Researcher: The target is a bacterial restriction endonuclease type IV Mrr domain-containing protein.

Target sequence: MGKGLEFQINQHNKRIRKELHKRLHAMDATEFEQFVGHRLLADLGFEDIEVTKRCKDGGIDVRGTLVVEEVIRIRMAVQVKKWKNNVGTETVQQVRGSLGTHEQGLIITTGDFSPRARAEAARPNAVPVALMNGEQLVAILADKQIGITRNSHDIFELVDADELADSSA

Starting nanobody, numbered sequentially along the chain: QVQLQESGGGLVQPGGSLRLSCIASGRTFNILVMGWFRQVPGKERTFVSGINWSRGETYYVNSVKGRFTISRDRAKNTVYLQMNSLKPEDTAVYYCAALLFPDLEFYWGQGTQVTVSS

Computed backbone of the complex, before any changes:
Amino acid sequence: MGKGLEFQINQHNKRIRKELHKRLHAMDATEFEQFVGHRLLADLGFEDIEVTKRCKDGGIDVRGTLVVEEVIRIRMAVQVKKWKNNVGTETVQQVRGSLGTHEQGLIITTGDFSPRARAEAARPNAVPVALMNGEQLVAILADKQIGITRNSHDIFELVDADELADSSA
Amino acid sequence: QVQLQESGGGLVQPGGSLRLSCIASGRTFNILVMGWFRQVPGKERTFVSGINWSRGETYYVNSVKGRFTISRDRAKNTVYLQMNSLKPEDTAVYYCAALLFPDLEFYWGQGTQVTVSS
Repeated sequence: MGKGLEFQINQHNKRIRKELHKRLHAMDATEFEQFVGHRLLADLGFEDIEVTKRCKDGGIDVRGTLVVEEVIRIRMAVQVKKWKNNVGTETVQQVRGSLGTHEQGLIITTGDFSPRARAEAARPNAVPVALMNGEQLVAILADKQIGITRNSHDIFELVDADELADSSA
Repeated sequence: QVQLQESGGGLVQPGGSLRLSCIASGRTFNILVMGWFRQVPGKERTFVSGINWSRGETYYVNSVKGRFTISRDRAKNTVYLQMNSLKPEDTAVYYCAALLFPDLEFYWGQGTQVTVSS
């Protein structure tokens, strides 16, 4: 691919990802929870998805079961944050405290996590809490073509003139 | 990214035992499951056993239940597969695998050969 063309494509794609991120920030919080549950998690292979009514269940917004290899079943309790600022340790602790038996915690934010929140989520001897920030969220949506469509085009490049002139010298 | 390194394969007689180990390094904080797949030449990799990383729940394909035991040491980022009562049909390359969130795809080790023959 030509140097200038590849650069322009990369810049366009970065702009599209930033625009998607901006649209996620602009969603109503309740609509965002429904979107995470019924669009994102469903497309990721979660079954038995339940989006919780607001102000219930200790801050857990979505529940579902990830099924892998037909035998692995992981019940996930998900808190969803439509925030531009970093998620802190208090949120990680709240999710962990709201987990039911056999549940694992997940926090999805449109923003990011503080270093202390990341350390708390991975703290030894506690149930781990999985984290997804806004950049990861947008990347997954782009990959799954949720809110973004992907187009492919052939790019022709010439071979070296020496290859066309192939001779047995 | 996560890196997986297996060890413990080898040659064993039918009825024998082997213990496989796999240590995870790098970005390990989002591991949901660790486990083992195996592959016979000319065939696709197939699931053997897995363990829920945080909760410790174990999963097995029917052909290995009662013979194989998966376990983990989270402090060492290590998963183990104890393989007992080995049969010639267990001969394969065994791959350590990790399922990471949010990719929800398996990351693979390099594989370790297990050969069961007289």

Modeller: All structures and binding effects here are computed, and none comes from an experiment.

Researcher: What does S54→N do in the binder's CDR2?

Modeller: Predicted binding is about the same. Like serine, asparagine hydrogen-bonds to target Q104 and lies against target P128, so one small polar residue seems to stand in for another. The starting design remains the incumbent.

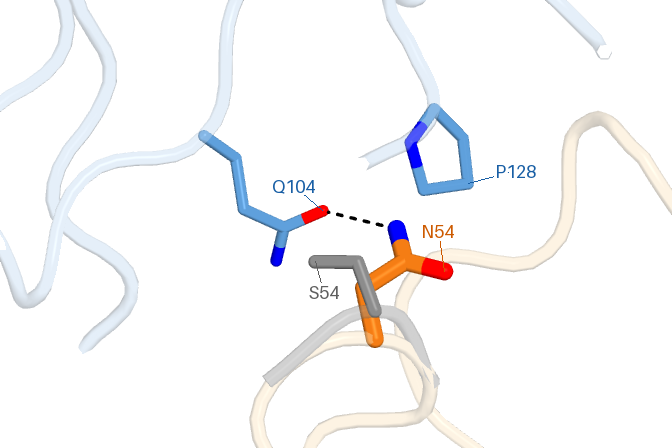
S54→N beside target Q104 and P128, with the old side chain gray, the new one orange and target residues blue. These views use one predicted model apiece and draw its polar contacts as dashes; the text goes by what most predictions agree on, which may be fewer bonds.

Researcher: And N52→G, in the same loop?

Modeller: Computed binding holds level, and the mutation is dropped. Binder positions 52 and 54 both lose their hydrogen bonds to target Q104, while binder N30 and L32 gain contact with target A130 and M76. Those bonds may be worth little, or the new contacts may compensate.

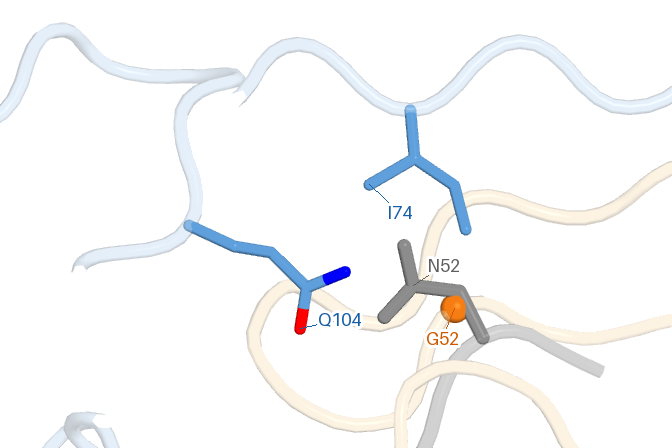
N52→G with target I74 and Q104.

Researcher: What about Y59→R, also in CDR2?

Modeller: It is predicted to diminish binding. Tyrosine rests on target V71 and I72 and hydrogen-bonds to the backbone of target R73. Arginine keeps only V71, and framework F47 loses target E69. A flexible, charged chain probably covers this hydrophobic strand less well than a ring.

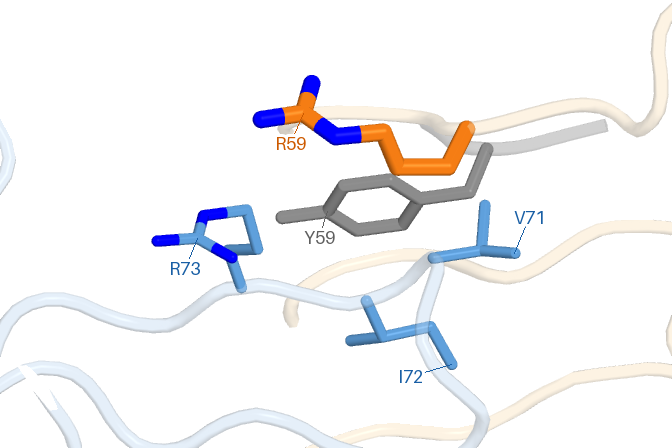
Y59→R with target V71, I72 and R73.

Researcher: How does F29→Y/S54→T fare?

Modeller: Predicted affinity hardly moves, so neither mutation is kept. In CDR1, Y29 loses the contact phenylalanine makes with target A122. T54 stays against target P128 but gives up the hydrogen bond to target Q104. Neither lost interaction looks essential, though the pairing obscures their separate effects.

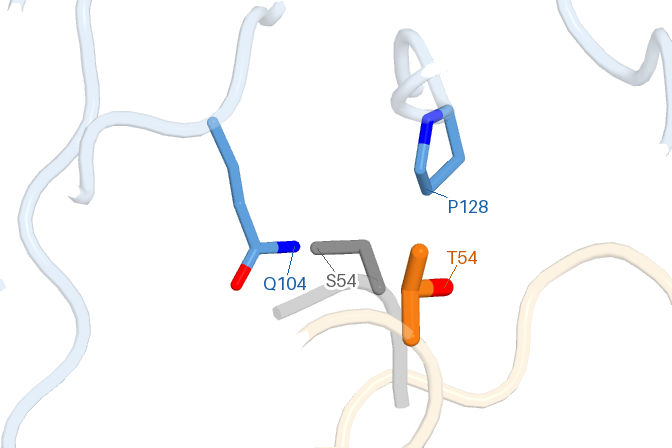
S54→T with target Q104 and P128.

Researcher: And N30→D/P102→S?

Modeller: This mutant is predicted to bind about as well as the incumbent, which stays. CDR1's N30 only grazes target A130 and L131, and aspartate makes no lasting contact. In CDR3, proline sits against target M132, Q136 and I140, which serine merely brushes. Binder E105 also approaches the like-charged target D143. The contacts don't explain why this costs so little.

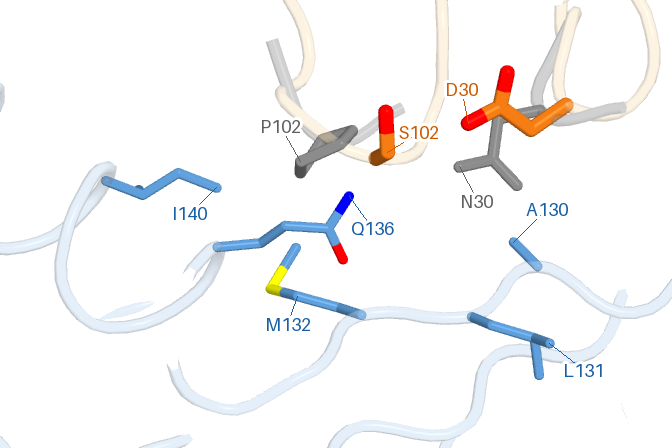
P102→S/N30→D with target A130, L131, M132, Q136 and I140.

Researcher: What happens with S54→F?

Modeller: Computed binding goes up, and this becomes the incumbent. Phenylalanine trades the hydrogen bond to target Q104 for a spread across the target loop at A126, V127 and P128. Binder R55 gains a hydrogen bond to the backbone of target H102, while a few other contacts fall away. The ring likely buries nonpolar surface that serine, asparagine and threonine are too small to cover.

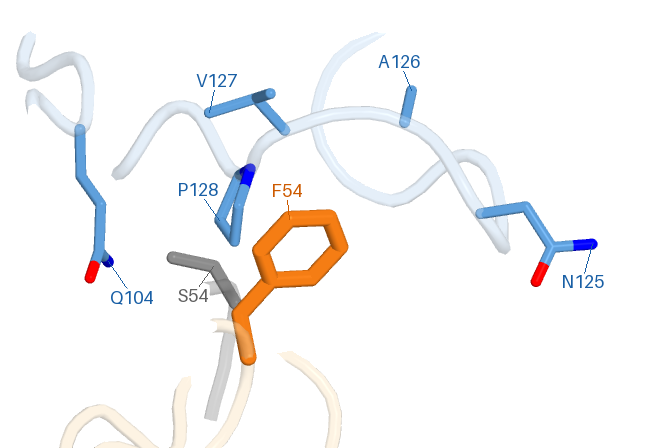
S54→F with target Q104, N125, A126, V127 and P128.

Researcher: What about R55→G, next door?

Modeller: Predicted binding is weaker, so arginine stays. It lies along target H102 and hydrogen-bonds to the backbone of target H102 and E103, whereas glycine hardly reaches that loop. The binder shifts, making some new contacts, but its N52 loses target Q104 and its F54 loses target A126. Arginine may help hold CDR2 in position.

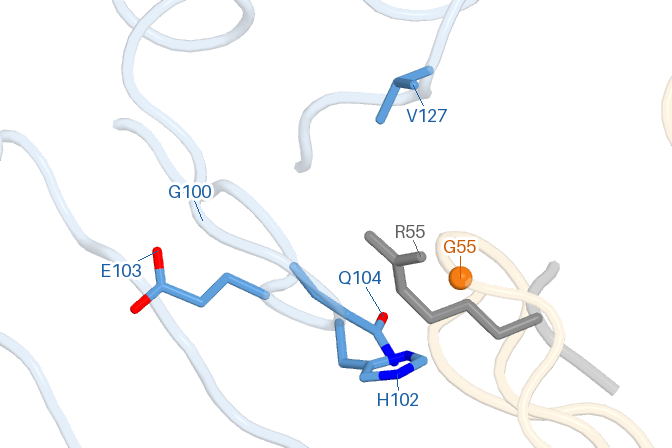
R55→G with target G100, H102, E103, Q104 and V127.

Researcher: And L104→W in CDR3?

Modeller: There is no real change in computed binding, so leucine is retained. It touches target L44 and L66, and tryptophan extends that to target F46, L106, M132 and I140. However, binder F101 loses target L106 and M132, and binder V33 loses target I74. The two CDR3 rings may compete for one hydrophobic patch.

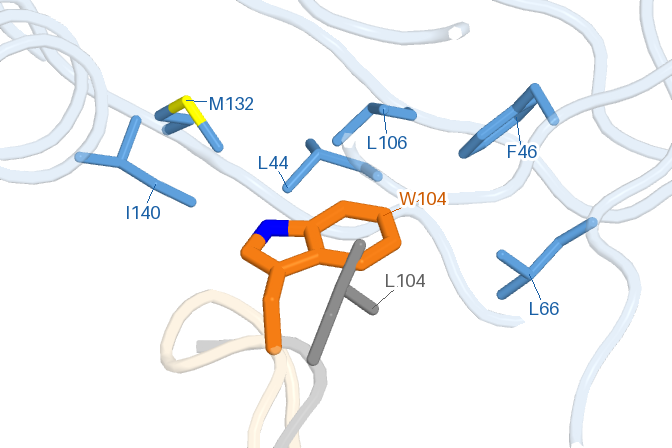
L104→W with target L44, F46, L66, L106, M132 and I140.

Researcher: What does Y59→I do?

Modeller: Predicted affinity is far lower. Isoleucine still meets target V71 and I72, but the hydrogen bond to target R73 goes. Binder F47 loses target E69, and binder R55 loses its bond to target H102. Hydrophobicity alone seems insufficient here, and a branched side chain may fit the strand poorly.

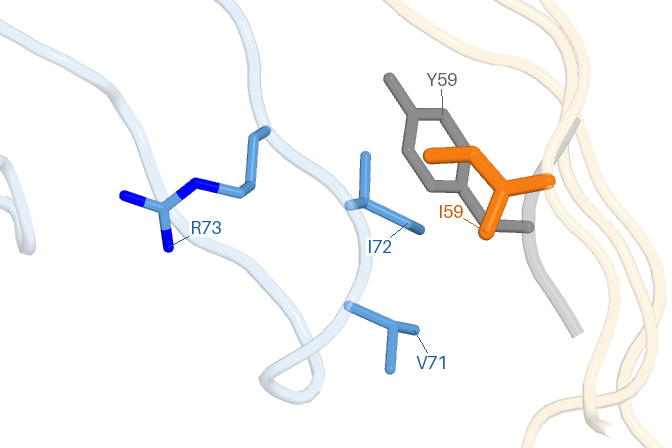
Y59→I with target V71, I72 and R73.

Researcher: And Y59→F?

Modeller: Predicted binding matches the incumbent's, and tyrosine stays. Phenylalanine has no hydroxyl to bond with the target backbone, yet it covers target V71, I72 and R73. That suggests the flat ring matters more than the hydrogen bond.

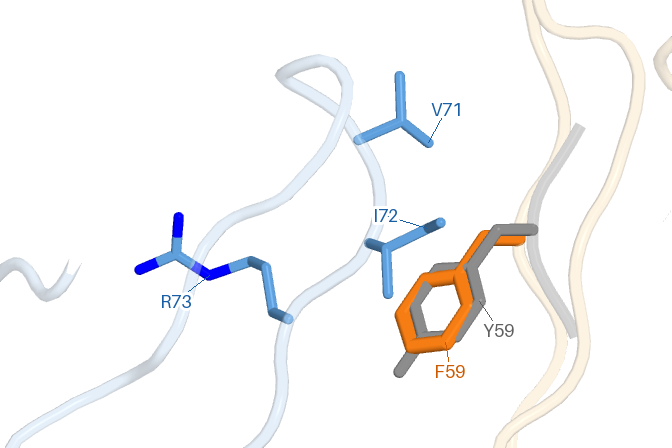
Y59→F with target V71, I72 and R73.

Researcher: How about F106→I in CDR3?

Modeller: The mutant is predicted to bind worse. Phenylalanine leans on target V68, while isoleucine loses it and only skims target E69. Binder R55's bond to target H102 also goes. The shorter side chain probably cannot reach the valine, so F106 is kept.

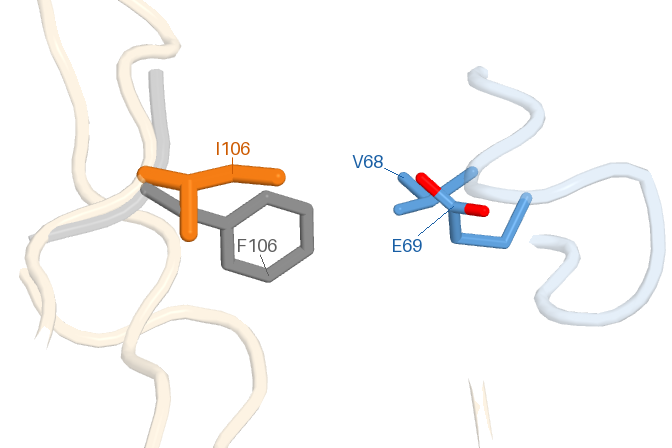
F106→I with target V68 and E69.

Researcher: What comes of Y59→S?

Modeller: Computed binding goes down. Serine touches target V71 and hydrogen-bonds to its backbone, but leaves target I72 and R73, and binder V33 loses target I74. A replacement hydrogen bond apparently cannot make up for the ring. Why isoleucine fares worse still is unclear from the contacts.

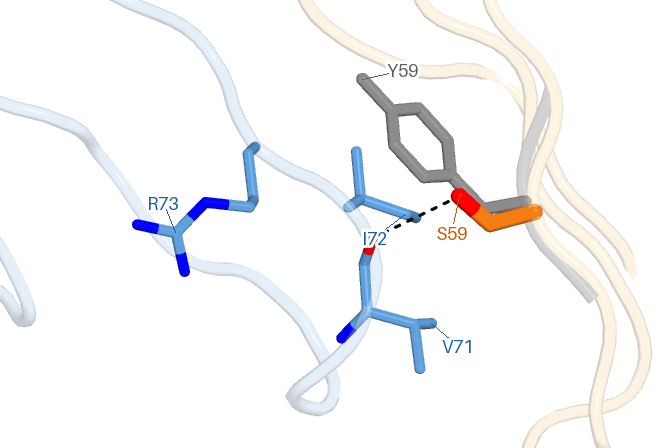
Y59→S with target V71, I72 and R73.

Researcher: And N52→K?

Modeller: Predicted binding is much weaker, and the incumbent stands. Lysine abandons target Q104, stretches over target I72 and I74, and hydrogen-bonds to the backbone of target R73. Binder Y59 loses its own bond there, R55 loses its bond to target H102, and L104 loses target L66. Since glycine is tolerated in the starting design, the likely trouble is a long, charged chain intruding on hydrophobic surface, more than the missing Q104 bond.

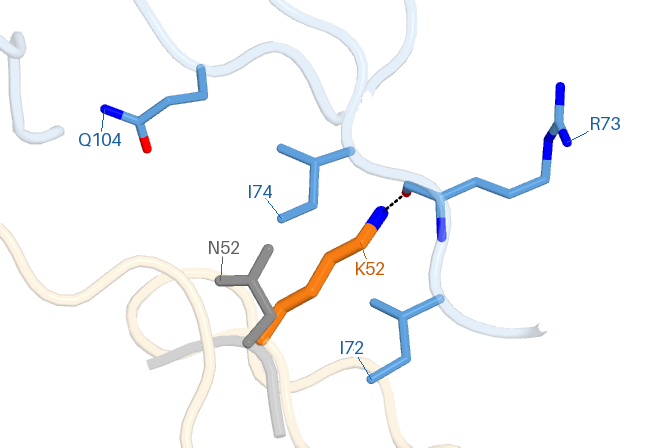
N52→K with target I72, R73, I74 and Q104.

Researcher: What does L104→M do?

Modeller: It leaves predicted affinity essentially unchanged and is not carried forward. Methionine meets target L44 and L66 just as leucine does, though binder V33 loses target I74. This site seems to accept several hydrophobic shapes.

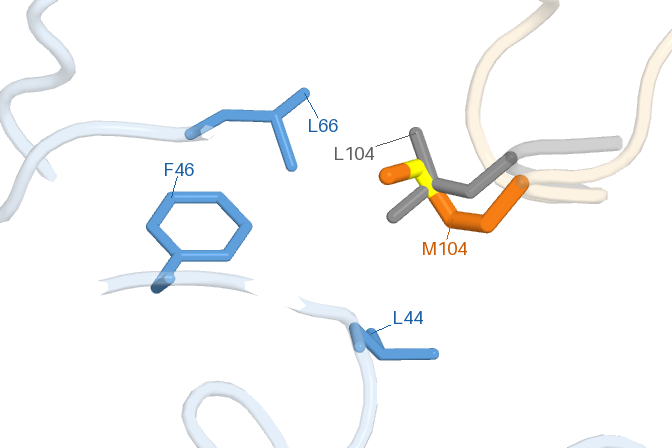
L104→M with target L44, F46 and L66.

Researcher: And F101→L in CDR3?

Modeller: That is predicted to boost binding, and it joins F54 in the new incumbent. Phenylalanine contacts target L106, A130, L131 and M132, whereas leucine keeps only A130. Binder L32 replaces V33 against target I74, and binder R55 loses its bond to target H102. The contacts don't account for the gain, though the ring may be a strained fit.

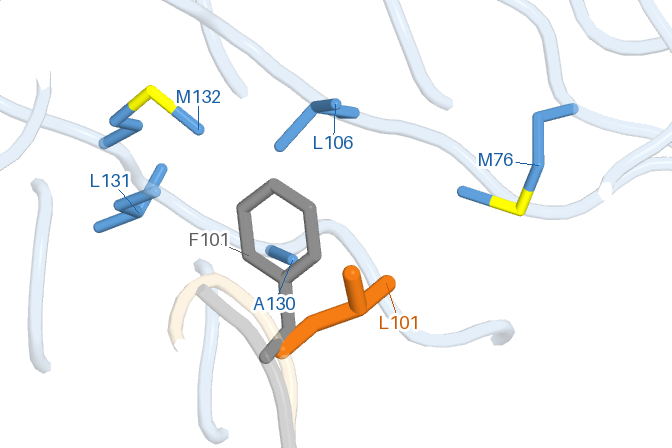
F101→L with target M76, L106, A130, L131 and M132.

Researcher: What about Y59→W/L104→W?

Modeller: Predicted affinity is higher, and both mutations are kept. W59 lacks tyrosine's backbone hydrogen bond but lays a broad ring over target V71, I72 and R73. W104 keeps target L44 and L66, adds target F46, L106 and M132, and hydrogen-bonds to the L44 backbone. L104→W alone makes no difference beside F101, so the smaller L101 may leave it room. W59 could equally be responsible, because neither mutation is tested alone on this incumbent.

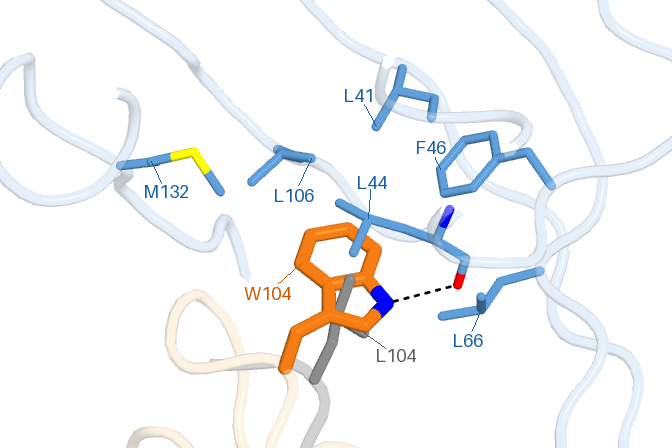
L104→W with target L41, L44, F46, L66, L106 and M132.

Researcher: Which design comes out best overall?

Modeller: The one carrying S54→F/Y59→W/F101→L/L104→W. It is predicted to bind far better than the start, with a confidently modelled interface.

Its sequence: QVQLQESGGGLVQPGGSLRLSCIASGRTFNILVMGWFRQVPGKERTFVSGINWFRGETWYVNSVKGRFTISRDRAKNTVYLQMNSLKPEDTAVYYCAALLLPDWEFYWGQGTQVTVSS

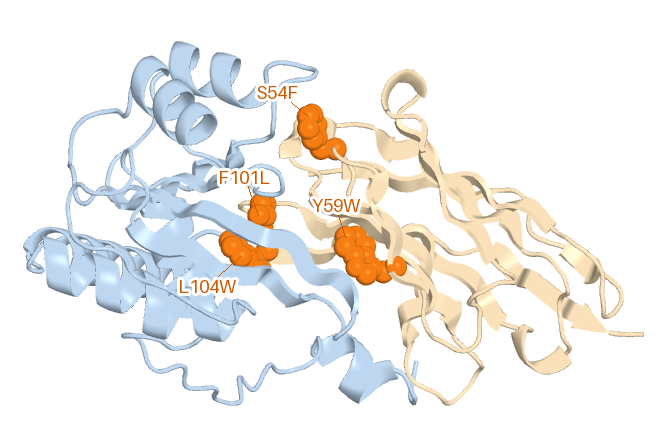
The whole final complex, with the target pale blue, the binder pale orange and the side chains that differ from the start as orange spheres.

Researcher: So what does this target want from a binder?

Modeller: The predictions favor broad hydrophobic coverage with well-placed rings. In CDR2, they favor phenylalanine at binder position 54 on the target's N125 to P128 loop, arginine at 55 against target H102, and an aromatic at 59 over target V71 to R73. Framework F37 and F47 accompany these around target E69 to I72, though neither is varied.

In CDR3, they favor phenylalanine at 106 against target V68 and leucine over phenylalanine at 101 by target A130. Position 104 takes a hydrophobic residue beside target L44 and L66, with tryptophan present in the best combination.

The choices to avoid are lysine at binder position 52, glycine at 55, isoleucine at 106, and arginine, isoleucine or serine at 59. Hydrogen bonds to target Q104 and R73 appear dispensable, and more contacts do not always mean stronger predicted binding.